Researcher: The target is the small subunit of nitrite reductase (NADH): MTLAPETLAPETSAPESPAPGTTGLKVRLRLTDDWFTACDLGALLPGRGVAALLPDGGQVALFRDRDGGLYAIDNRDPFTGAAVLSRGLTGTHRGRPFVASPLLKQRFDLTTGECLDDEEMRVETYQVQAVRAVRAL

The starting antibody Fv, numbered sequentially along each chain, is: VH: QVQLVQSGAEVKKPGASVKVSCKAFGYGATKGSIHWVRQAPGQGLEWVGWIYFKLAYARYAQKFQGRVTMTRDTSISTAYMELSRLRSDDTAVYYCARPKRTPNFYFDSWGQGTMVTVSS VL: DIQMTQSPSSVSASVGDRVTIACQASQYRRGKANWYQQRPGKAPQLLIYATDNLQSGVPSRFSGSGSGTDFTLTINSLQPEDFATYYCQQDYNNLLTFGGGTKLEIK

Predicted complex (target, then binder):
């Protein structure tokens, strides 16, 4: 069990009831060689990020929006090196979904990884999808 | 596109500090970041760290933590690298360079280099 | 903490030869590699960025390839101006590392 967020701190999953319409679905990421199953889809509440540990020791920040969009980015804030982006506040700017780092408030586009506040900076993004669990096809 | 011009050569004694400047010219000169890379005589390239102009945030290679400080003055589009407690193996050419994009920093603009010699 | 191991450290070759230079990252993380040429007394110049993209103005005899932790710079049909030192470079979490360099000398 990952540590459950009790208050409004959604850093690790463990919500007791999954979001509606998510039963039996898993979130997986495309890594170079294969897919990696990161969490249950029900653990991703709209507007709340979840951190997941990758096999190589890296961390990914996962997000779901209210329309069912899924996003996966590197959890490390490239300005500070701290793995905190899953704790950031999400929003939309001119149609671009973003997360703002909790440390410096720099905003990263969840689709492209680009920093909205500095074109030189970006974070890695991952292909992400929801799939049926168990003997998942 | 951006031109980088560095301060002149320095000769220092062990234990001293040196501060090298890097002035950026051209469109976007005060945006983004400046990286510092050094090269000891006959040796390879070694990344020292970088500074982000807008917020003056800097990150350093672990080898230089505690001895290097990077600063900038946006009014004159200039970045600085100061290395303290110099020793003879700090003798090197110090380059500034501007990256183009993340997540993969690649340097398409380099300063001319500043020779820093540390000798008694 | 990515280390880049570059080989060979030097190579002797003739004009017209094909040369390959290898660079290996100590850890995989969907990385790309960049390649630089450095002539004596000059600052490095970018040749290849993001593994296989040729920088503007670089001759097409230069090419890059690689995936995972293994990256290669290839120079087809060496020209006299290609005798220089070559460096690979990668970043991880916006911390950067260069390979040790490969000196390409005329035979």
């Amino acid at each position: 069990m990952t540590l459950a967020p009790e208050t409004l701190a959604p850093e690790t999953s463990a919500p007791e009831s999954p979001a509606p319409g998510t039963t039996g679905l898993k979130v997986r990421l495309r890594l170079t060689d294969d897919w990696f199953t990161a969490c249950d889809l029900g653990a991703l509440l709209p507007g709340r990020g979840v951190a997941a540990l990758l096999p190589d020791g890296g961390q990914v920040a996962l997000f779901r929006d209210r329309d069912g969009g899924l996003y996966a980015i590197d959890n490390r804030d490239p300005f500070t090196g701290a793995a905190v982006l899953s704790r950031g506040l999400t929003g939309t700017h001119r149609g671009r979904p973003f997360v703002a780092s909790p440390l410096l408030k720099q905003r990263f586009d969840l689709t492209t990884g680009e920093c909205l506040d500095d074109e030189e900076m970006r974070v890695e993004t991952y292909q992400v999808q929801a799939v049926r669990a168990v003997r998942a096809l | 596109q951006v031109q980088l011009v560095q301060s002149g050569a320095e000769v220092k004694k062990p234990g001293a500090s040196v501060k090298v400047s890097c002035k950026a010219f051209g469109y976007g000169a005060t945006k983004g970041s400046i990286h510092w890379v050094r090269q000891a005589p006959g040796q390879g390239l070694e990344w020292v760290g970088w500074i982000y102009f807008k917020l003056a945030y800097a990150r350093y290679a672990q080898k230089f933590q505690g001895r290097v400080t990077m600063t900038r003055d946006t009014s004159i589009s200039t970045a600085y690298m100061e290395l303290s407690r110099l020793r003879s193996d700090d003798t090197a050419v110090y380059y500034c360079a501007r990256p183009k994009r993340t997540p993969n920093f690649y340097f398409d603009s380099w300063g001319q280099g500043t020779m820093v010699t540390v000798s008694s | 903490d990515i280390q880049m191991t570059q080989s060979p450290s030097s190579v002797s070759a003739s004009v017209g030869d094909r040369v390959t230079i290898a660079c290996q990252a100590s850890q995989y993380r969907r990385g790309k590699a960049n390649w630089y040429q450095q002539r004596p007394g000059k600052a490095p110049q970018l040749l290849i960025y993001a593994t296989d993209n040729l920088q503007s103005g670089v001759p097409s005899r230069f090419s890059g390839s690689g995936s995972g932790t293994d990256f290669t710079l290839t120079i087809n049909s060496l020209q006299p101006e290609d005798f220089a030192t070559y460096y690979c470079q990668q970043d991880y979490n916006n911390l950067l590392t260069f390979g040790g360099g490969t000196k390409l000398e005329i035979k």

Modeller: Every structure and binding effect discussed here is predicted by computation, not measured.

Researcher: What does heavy R59E + heavy P103L + light R30K do?

Modeller: It ranks worse, so the start remains the running best. Originally, heavy R59 rests against target T80, and heavy P103 against target R122. Light R30 forms a salt bridge with target E124 and also contacts T125 and Y126. The variant cannot be placed reliably on the target, so the cause is unclear.

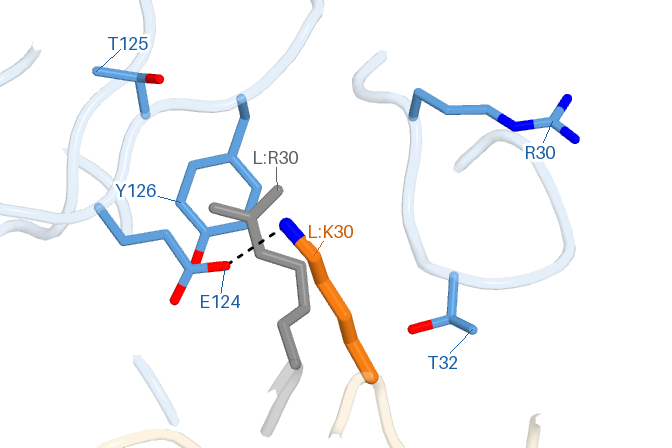
Light R30K near target E124, T125 and Y126, with the old side chain gray, the new one orange and target residues blue. Here and below, any dashes link polar atoms that lie close in one sampled model; the text goes by what most predictions agree on, which may be fewer bonds.

Researcher: And heavy Y52H alone?

Modeller: Computed binding goes up, making this the running best. Like tyrosine, histidine lies against target F79 and D118 and hydrogen bonds to D118. Elsewhere, heavy R101 takes over from heavy P103 against target R122. The smaller ring may fit more easily, but its unchanged contacts do not explain the gain.

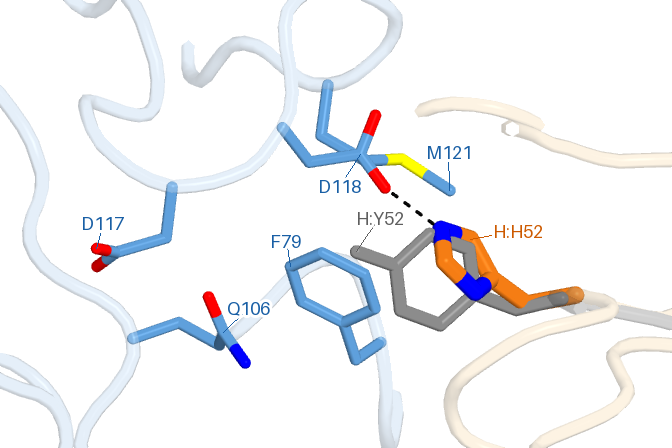
Heavy Y52H with target F79, D118 and M121.

Researcher: What about adding heavy Y57L + heavy P103G + light R29V?

Modeller: That comes out behind in the prediction. Leucine at heavy 57 keeps target F79 and T80 but no longer reaches L104. Heavy 103 loses a marginal contact with target R122, and light 29 leaves target T32. Any of these losses, or glycine's extra flexibility, could contribute.

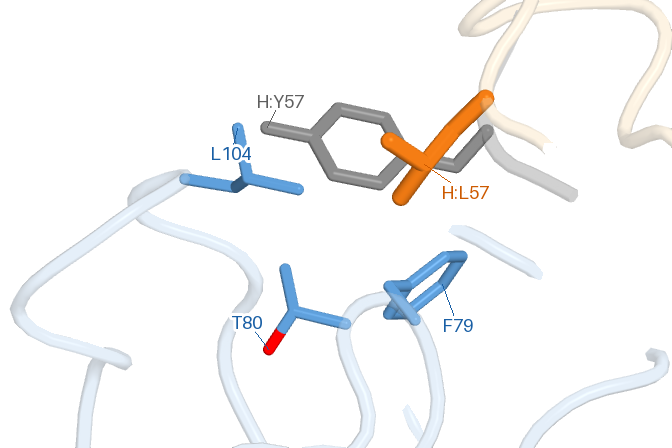
Heavy Y57L beside target F79, T80 and L104.

Researcher: How does heavy G32K + heavy P103G + light L96V fare?

Modeller: It ranks far worse. Beforehand, heavy G32 and P103 only graze target E120 and R122, respectively, and light L96 has no stable contact. The variant gives no dependable binding geometry to compare. Every variant replacing heavy P103 so far falls behind, hinting that proline helps shape CDR-H3.

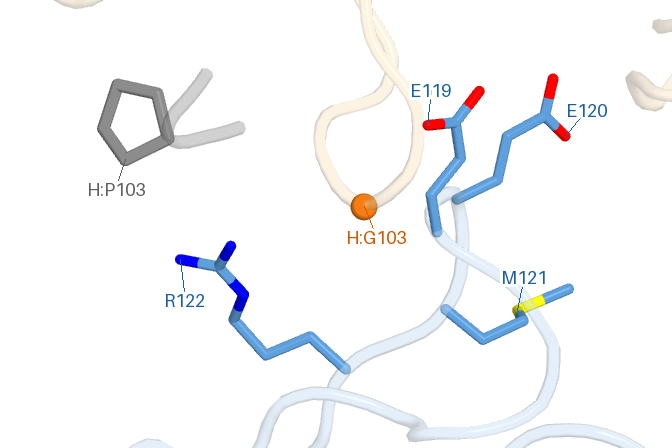
Heavy P103G near target E120 and R122, with the variant laid onto the earlier design's pose.

Researcher: What happens with heavy F105L + light G31S + light Y92D?

Modeller: This is expected to be a much stronger binder and becomes the running best. In CDR-L3, light Y92 hardly reaches target E124, whereas aspartate forms a salt bridge with target R76, despite the nearby negative charge of D74. Heavy 105 eases away from target E120, light 31 stays out of contact, and heavy R59 settles against target P78, F79 and T80. The new charge pair is a plausible cause, though it is not isolated.

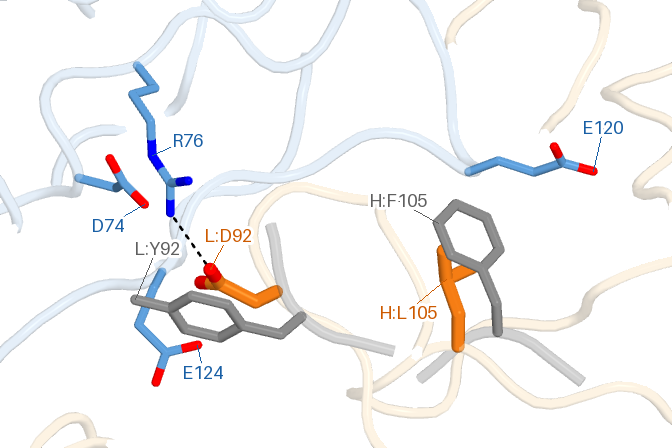
Light Y92D and heavy F105L with target D74, R76, E120 and E124.

Researcher: And heavy G32K + heavy Y57L on that background?

Modeller: The pair ranks better and is carried forward. Locally little changes: heavy 32 still grazes target E120, and heavy 57 still meets target F79. Elsewhere, light Y28 and N93 gain hydrogen bonds to target D56 and D74, respectively, while some packing is lost. Both replacements appear earlier in losing variants, so a combination's result need not apply to each member.

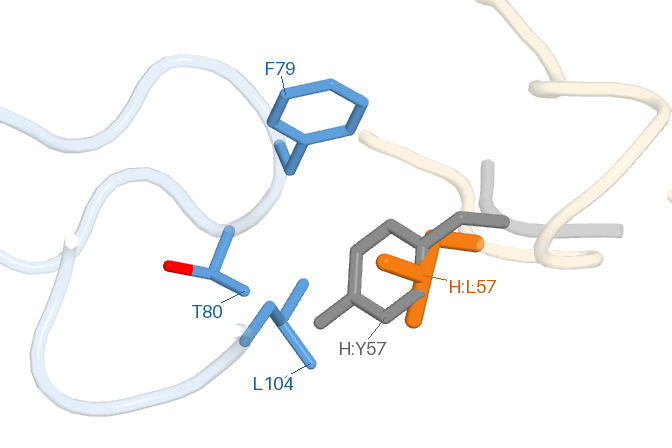
Heavy Y57L with target F79, T80 and L104.

Researcher: What comes of heavy S33K + light R29Q + light N93E?

Modeller: Computed binding drops sharply. In the running best, heavy S33 hydrogen bonds to target E120, light R29 pairs with target D56, and light N93 hydrogen bonds to target D74 and the R76 backbone. No trustworthy complex emerges for the variant, so I can only infer that lysine crowds a tight site, glutamine gives up a charge pair, or glutamate repels target D74.

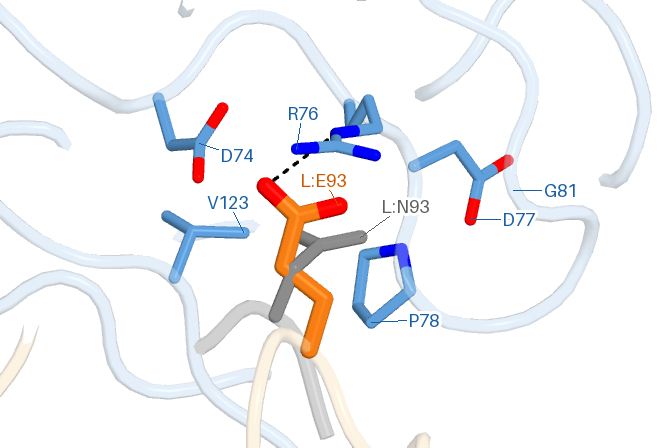
Light N93E among target D74, R76 and P78.

Researcher: How about light R30Y + light D92G + light N94L?

Modeller: It comes out far behind in the prediction. Light 30 trades its salt bridge with target E124 for packing against Y126, and light 92 loses its bridge to target R76. Light 94 shifts from target M121 to P78. Nonpolar contact apparently fails to make up for the lost charge pairs.

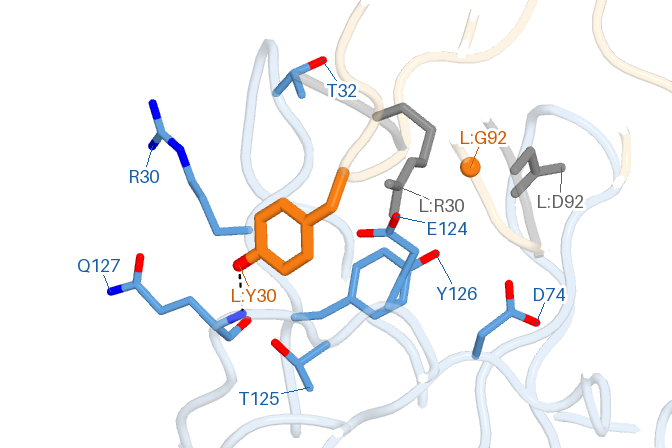
Light R30Y and light D92G with target D74, E124 and Y126.

Researcher: What does heavy S33T + heavy N104S + light L96V give?

Modeller: It comes out ahead in the prediction and is the new running best. Threonine keeps serine's hydrogen bonds to target E120 while adding a methyl group. Heavy 104 and light 96 have no lasting target contact before or after. Heavy K32 and R101 now press against target E120, and heavy W50 against target F79, so the benefit may come indirectly from how the loops sit.

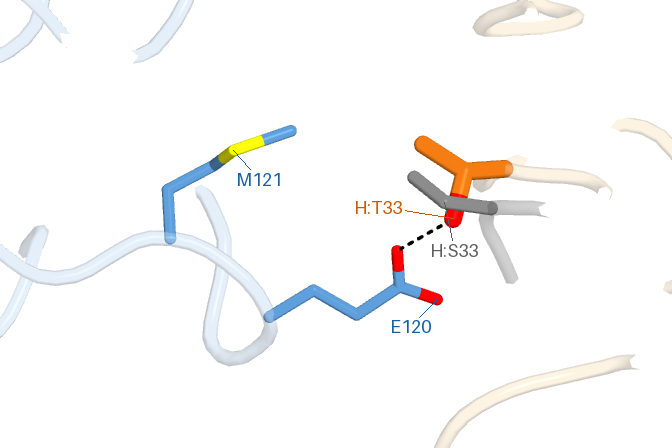
Heavy S33T beside target E120 and M121.

Researcher: And heavy R101K + light R29T + light S31N?

Modeller: A much weaker binder is expected. Heavy R101 lies along target E120 and R122 and hydrogen bonds to the E120 backbone, while lysine only meets target E119. Light 29 loosens from target E124, although light N31 gains a hydrogen bond to target R122. Positive charge alone may not be enough at heavy 101.

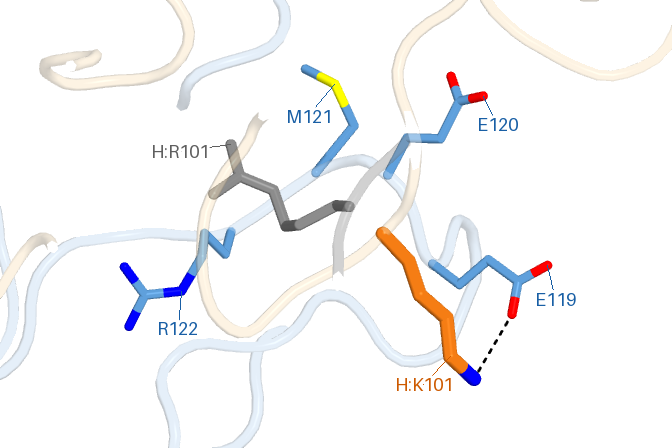
Heavy R101K with target E119, E120 and R122.

Researcher: What does heavy R101V do by itself?

Modeller: Computed binding goes down. Valine still touches target E120 and R122, but the hydrogen bond to the E120 backbone disappears, and a new salt bridge from heavy K32 to target E120 does not rescue it. This single replacement suggests that arginine's reach and hydrogen bonding matter.

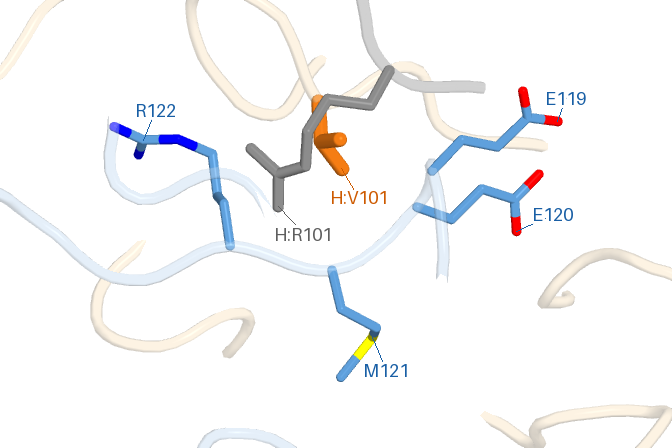
Heavy R101V with target E120, M121 and R122.

Researcher: How does heavy P99V + light R30P + light N94A compare?

Modeller: It ranks worse than the running best. Proline, which lacks a backbone NH, leaves light 30 against target L31 and T32, without its hydrogen bonds to target E124 and T125. Alanine at light 94 loses the bonds to the target backbone at E120 and R122. Heavy 99 skims target E120 either way, so the light chain losses seem the likelier cause.

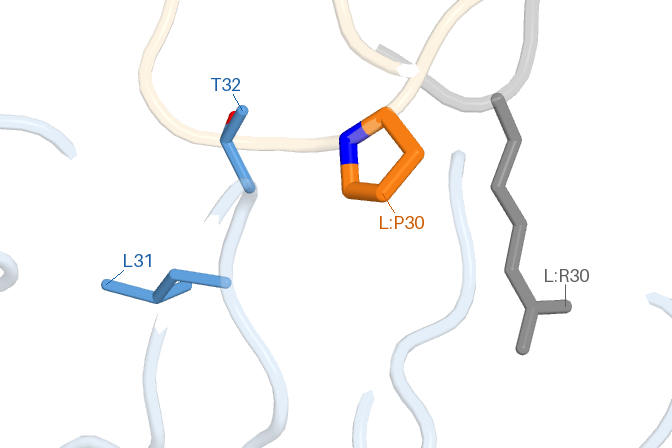
Light R30P near target L31 and T32, with the old binder laid onto the new pose.

Researcher: What about heavy R59M + heavy R101Y + light Y28S?

Modeller: Predicted binding falls steeply. Tyrosine preserves the contacts of heavy 101, and light 28 still bonds through its backbone to target T32. Methionine at heavy 59, however, gives up the hydrogen bond to the target P78 backbone and moves to T80, while heavy T33 loses a hydrogen bond to target E120. Those losses may outweigh the contacts gained elsewhere.

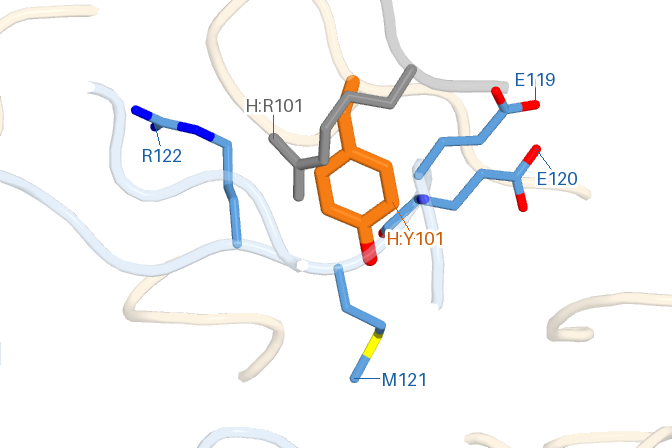
Heavy R101Y beside target E120 and R122.

Researcher: And heavy K32R + light Q27H?

Modeller: The prediction is about level, so the running best stays. Arginine reproduces lysine's packing against target E119 and E120 and its salt bridge to E119, suggesting either positive side chain serves. Light 27 loses only faint contacts with target T32 and D56.

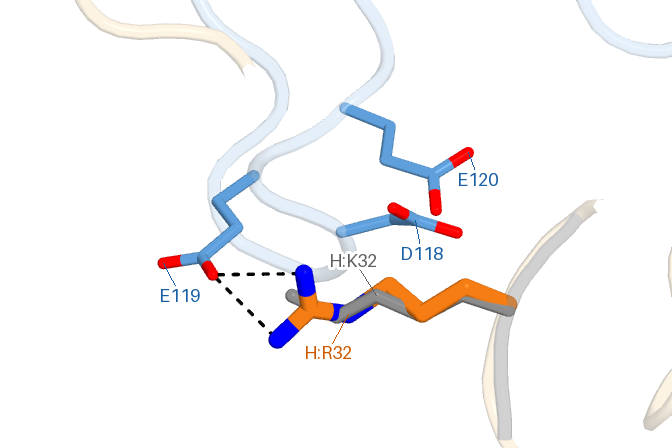
Heavy K32R with target D118, E119 and E120.

Researcher: What happens with heavy L55I + light D92Y?

Modeller: It is expected to be a weaker binder. Heavy 55 meets target F79 with either side chain. Tyrosine at light 92 touches and hydrogen bonds to target D74 but forfeits the salt bridge with target R76. That again points toward aspartate here, though isoleucine may share responsibility.

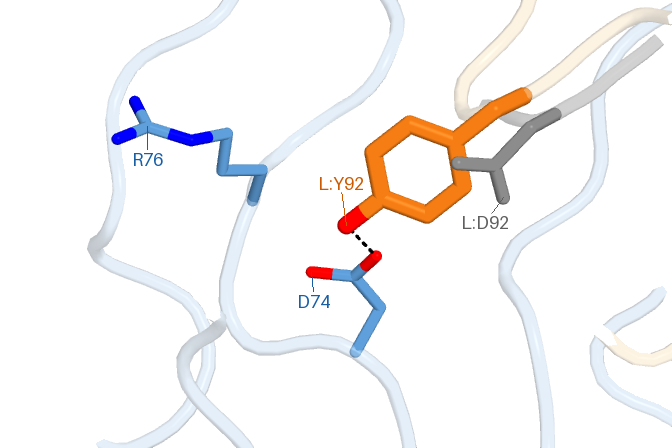
Light D92Y beside target D74 and R76.

Researcher: Which design is best overall?

Modeller: The one carrying heavy G32K + S33T + Y52H + Y57L + N104S + F105L and light G31S + Y92D + L96V. It ranks far better than the start, with a confidently predicted interface: VH: QVQLVQSGAEVKKPGASVKVSCKAFGYGATKKTIHWVRQAPGQGLEWVGWIHFKLALARYAQKFQGRVTMTRDTSISTAYMELSRLRSDDTAVYYCARPKRTPSLYFDSWGQGTMVTVSS VL: DIQMTQSPSSVSASVGDRVTIACQASQYRRSKANWYQQRPGKAPQLLIYATDNLQSGVPSRFSGSGSGTDFTLTINSLQPEDFATYYCQQDDNNLVTFGGGTKLEIK

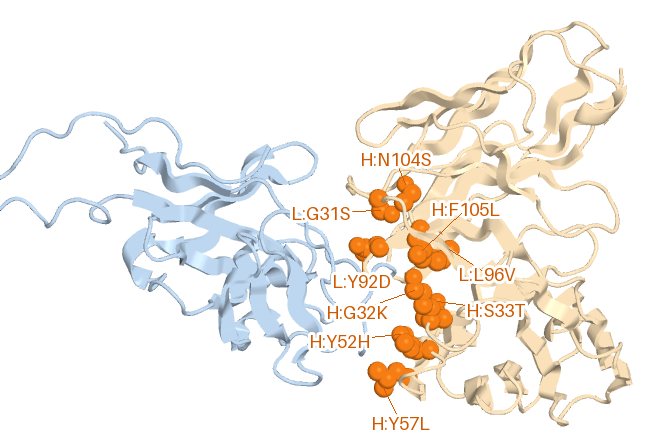
The whole final complex, with the target pale blue, the binder pale orange and side chains that differ from the start as orange spheres.

Researcher: So what does this target want from a binder?

Modeller: Along the target's acidic D118 to E120 stretch, the predictions favor hydrogen bonding and positive charge: histidine at heavy 52, a small hydroxyl side chain at heavy 33, lysine or arginine at heavy 32, and arginine at heavy 101. Around target F79 they favor nonpolar cover from heavy W50, L55 and L57, with heavy R59 bonding to the neighboring target P78 backbone.

On the light chain, they favor aspartate at 92 facing target R76, asparagines at 93 and 94 bonding to the target backbone, and arginine at 30 beside target E124 and T125.

They disfavor valine at heavy 101 and combinations that remove these polar contacts, put lysine at heavy 33 or glutamate at light 93, or replace heavy P103. Only heavy Y52H and heavy R101V are seen alone, so the other preferences are inferred from grouped replacements.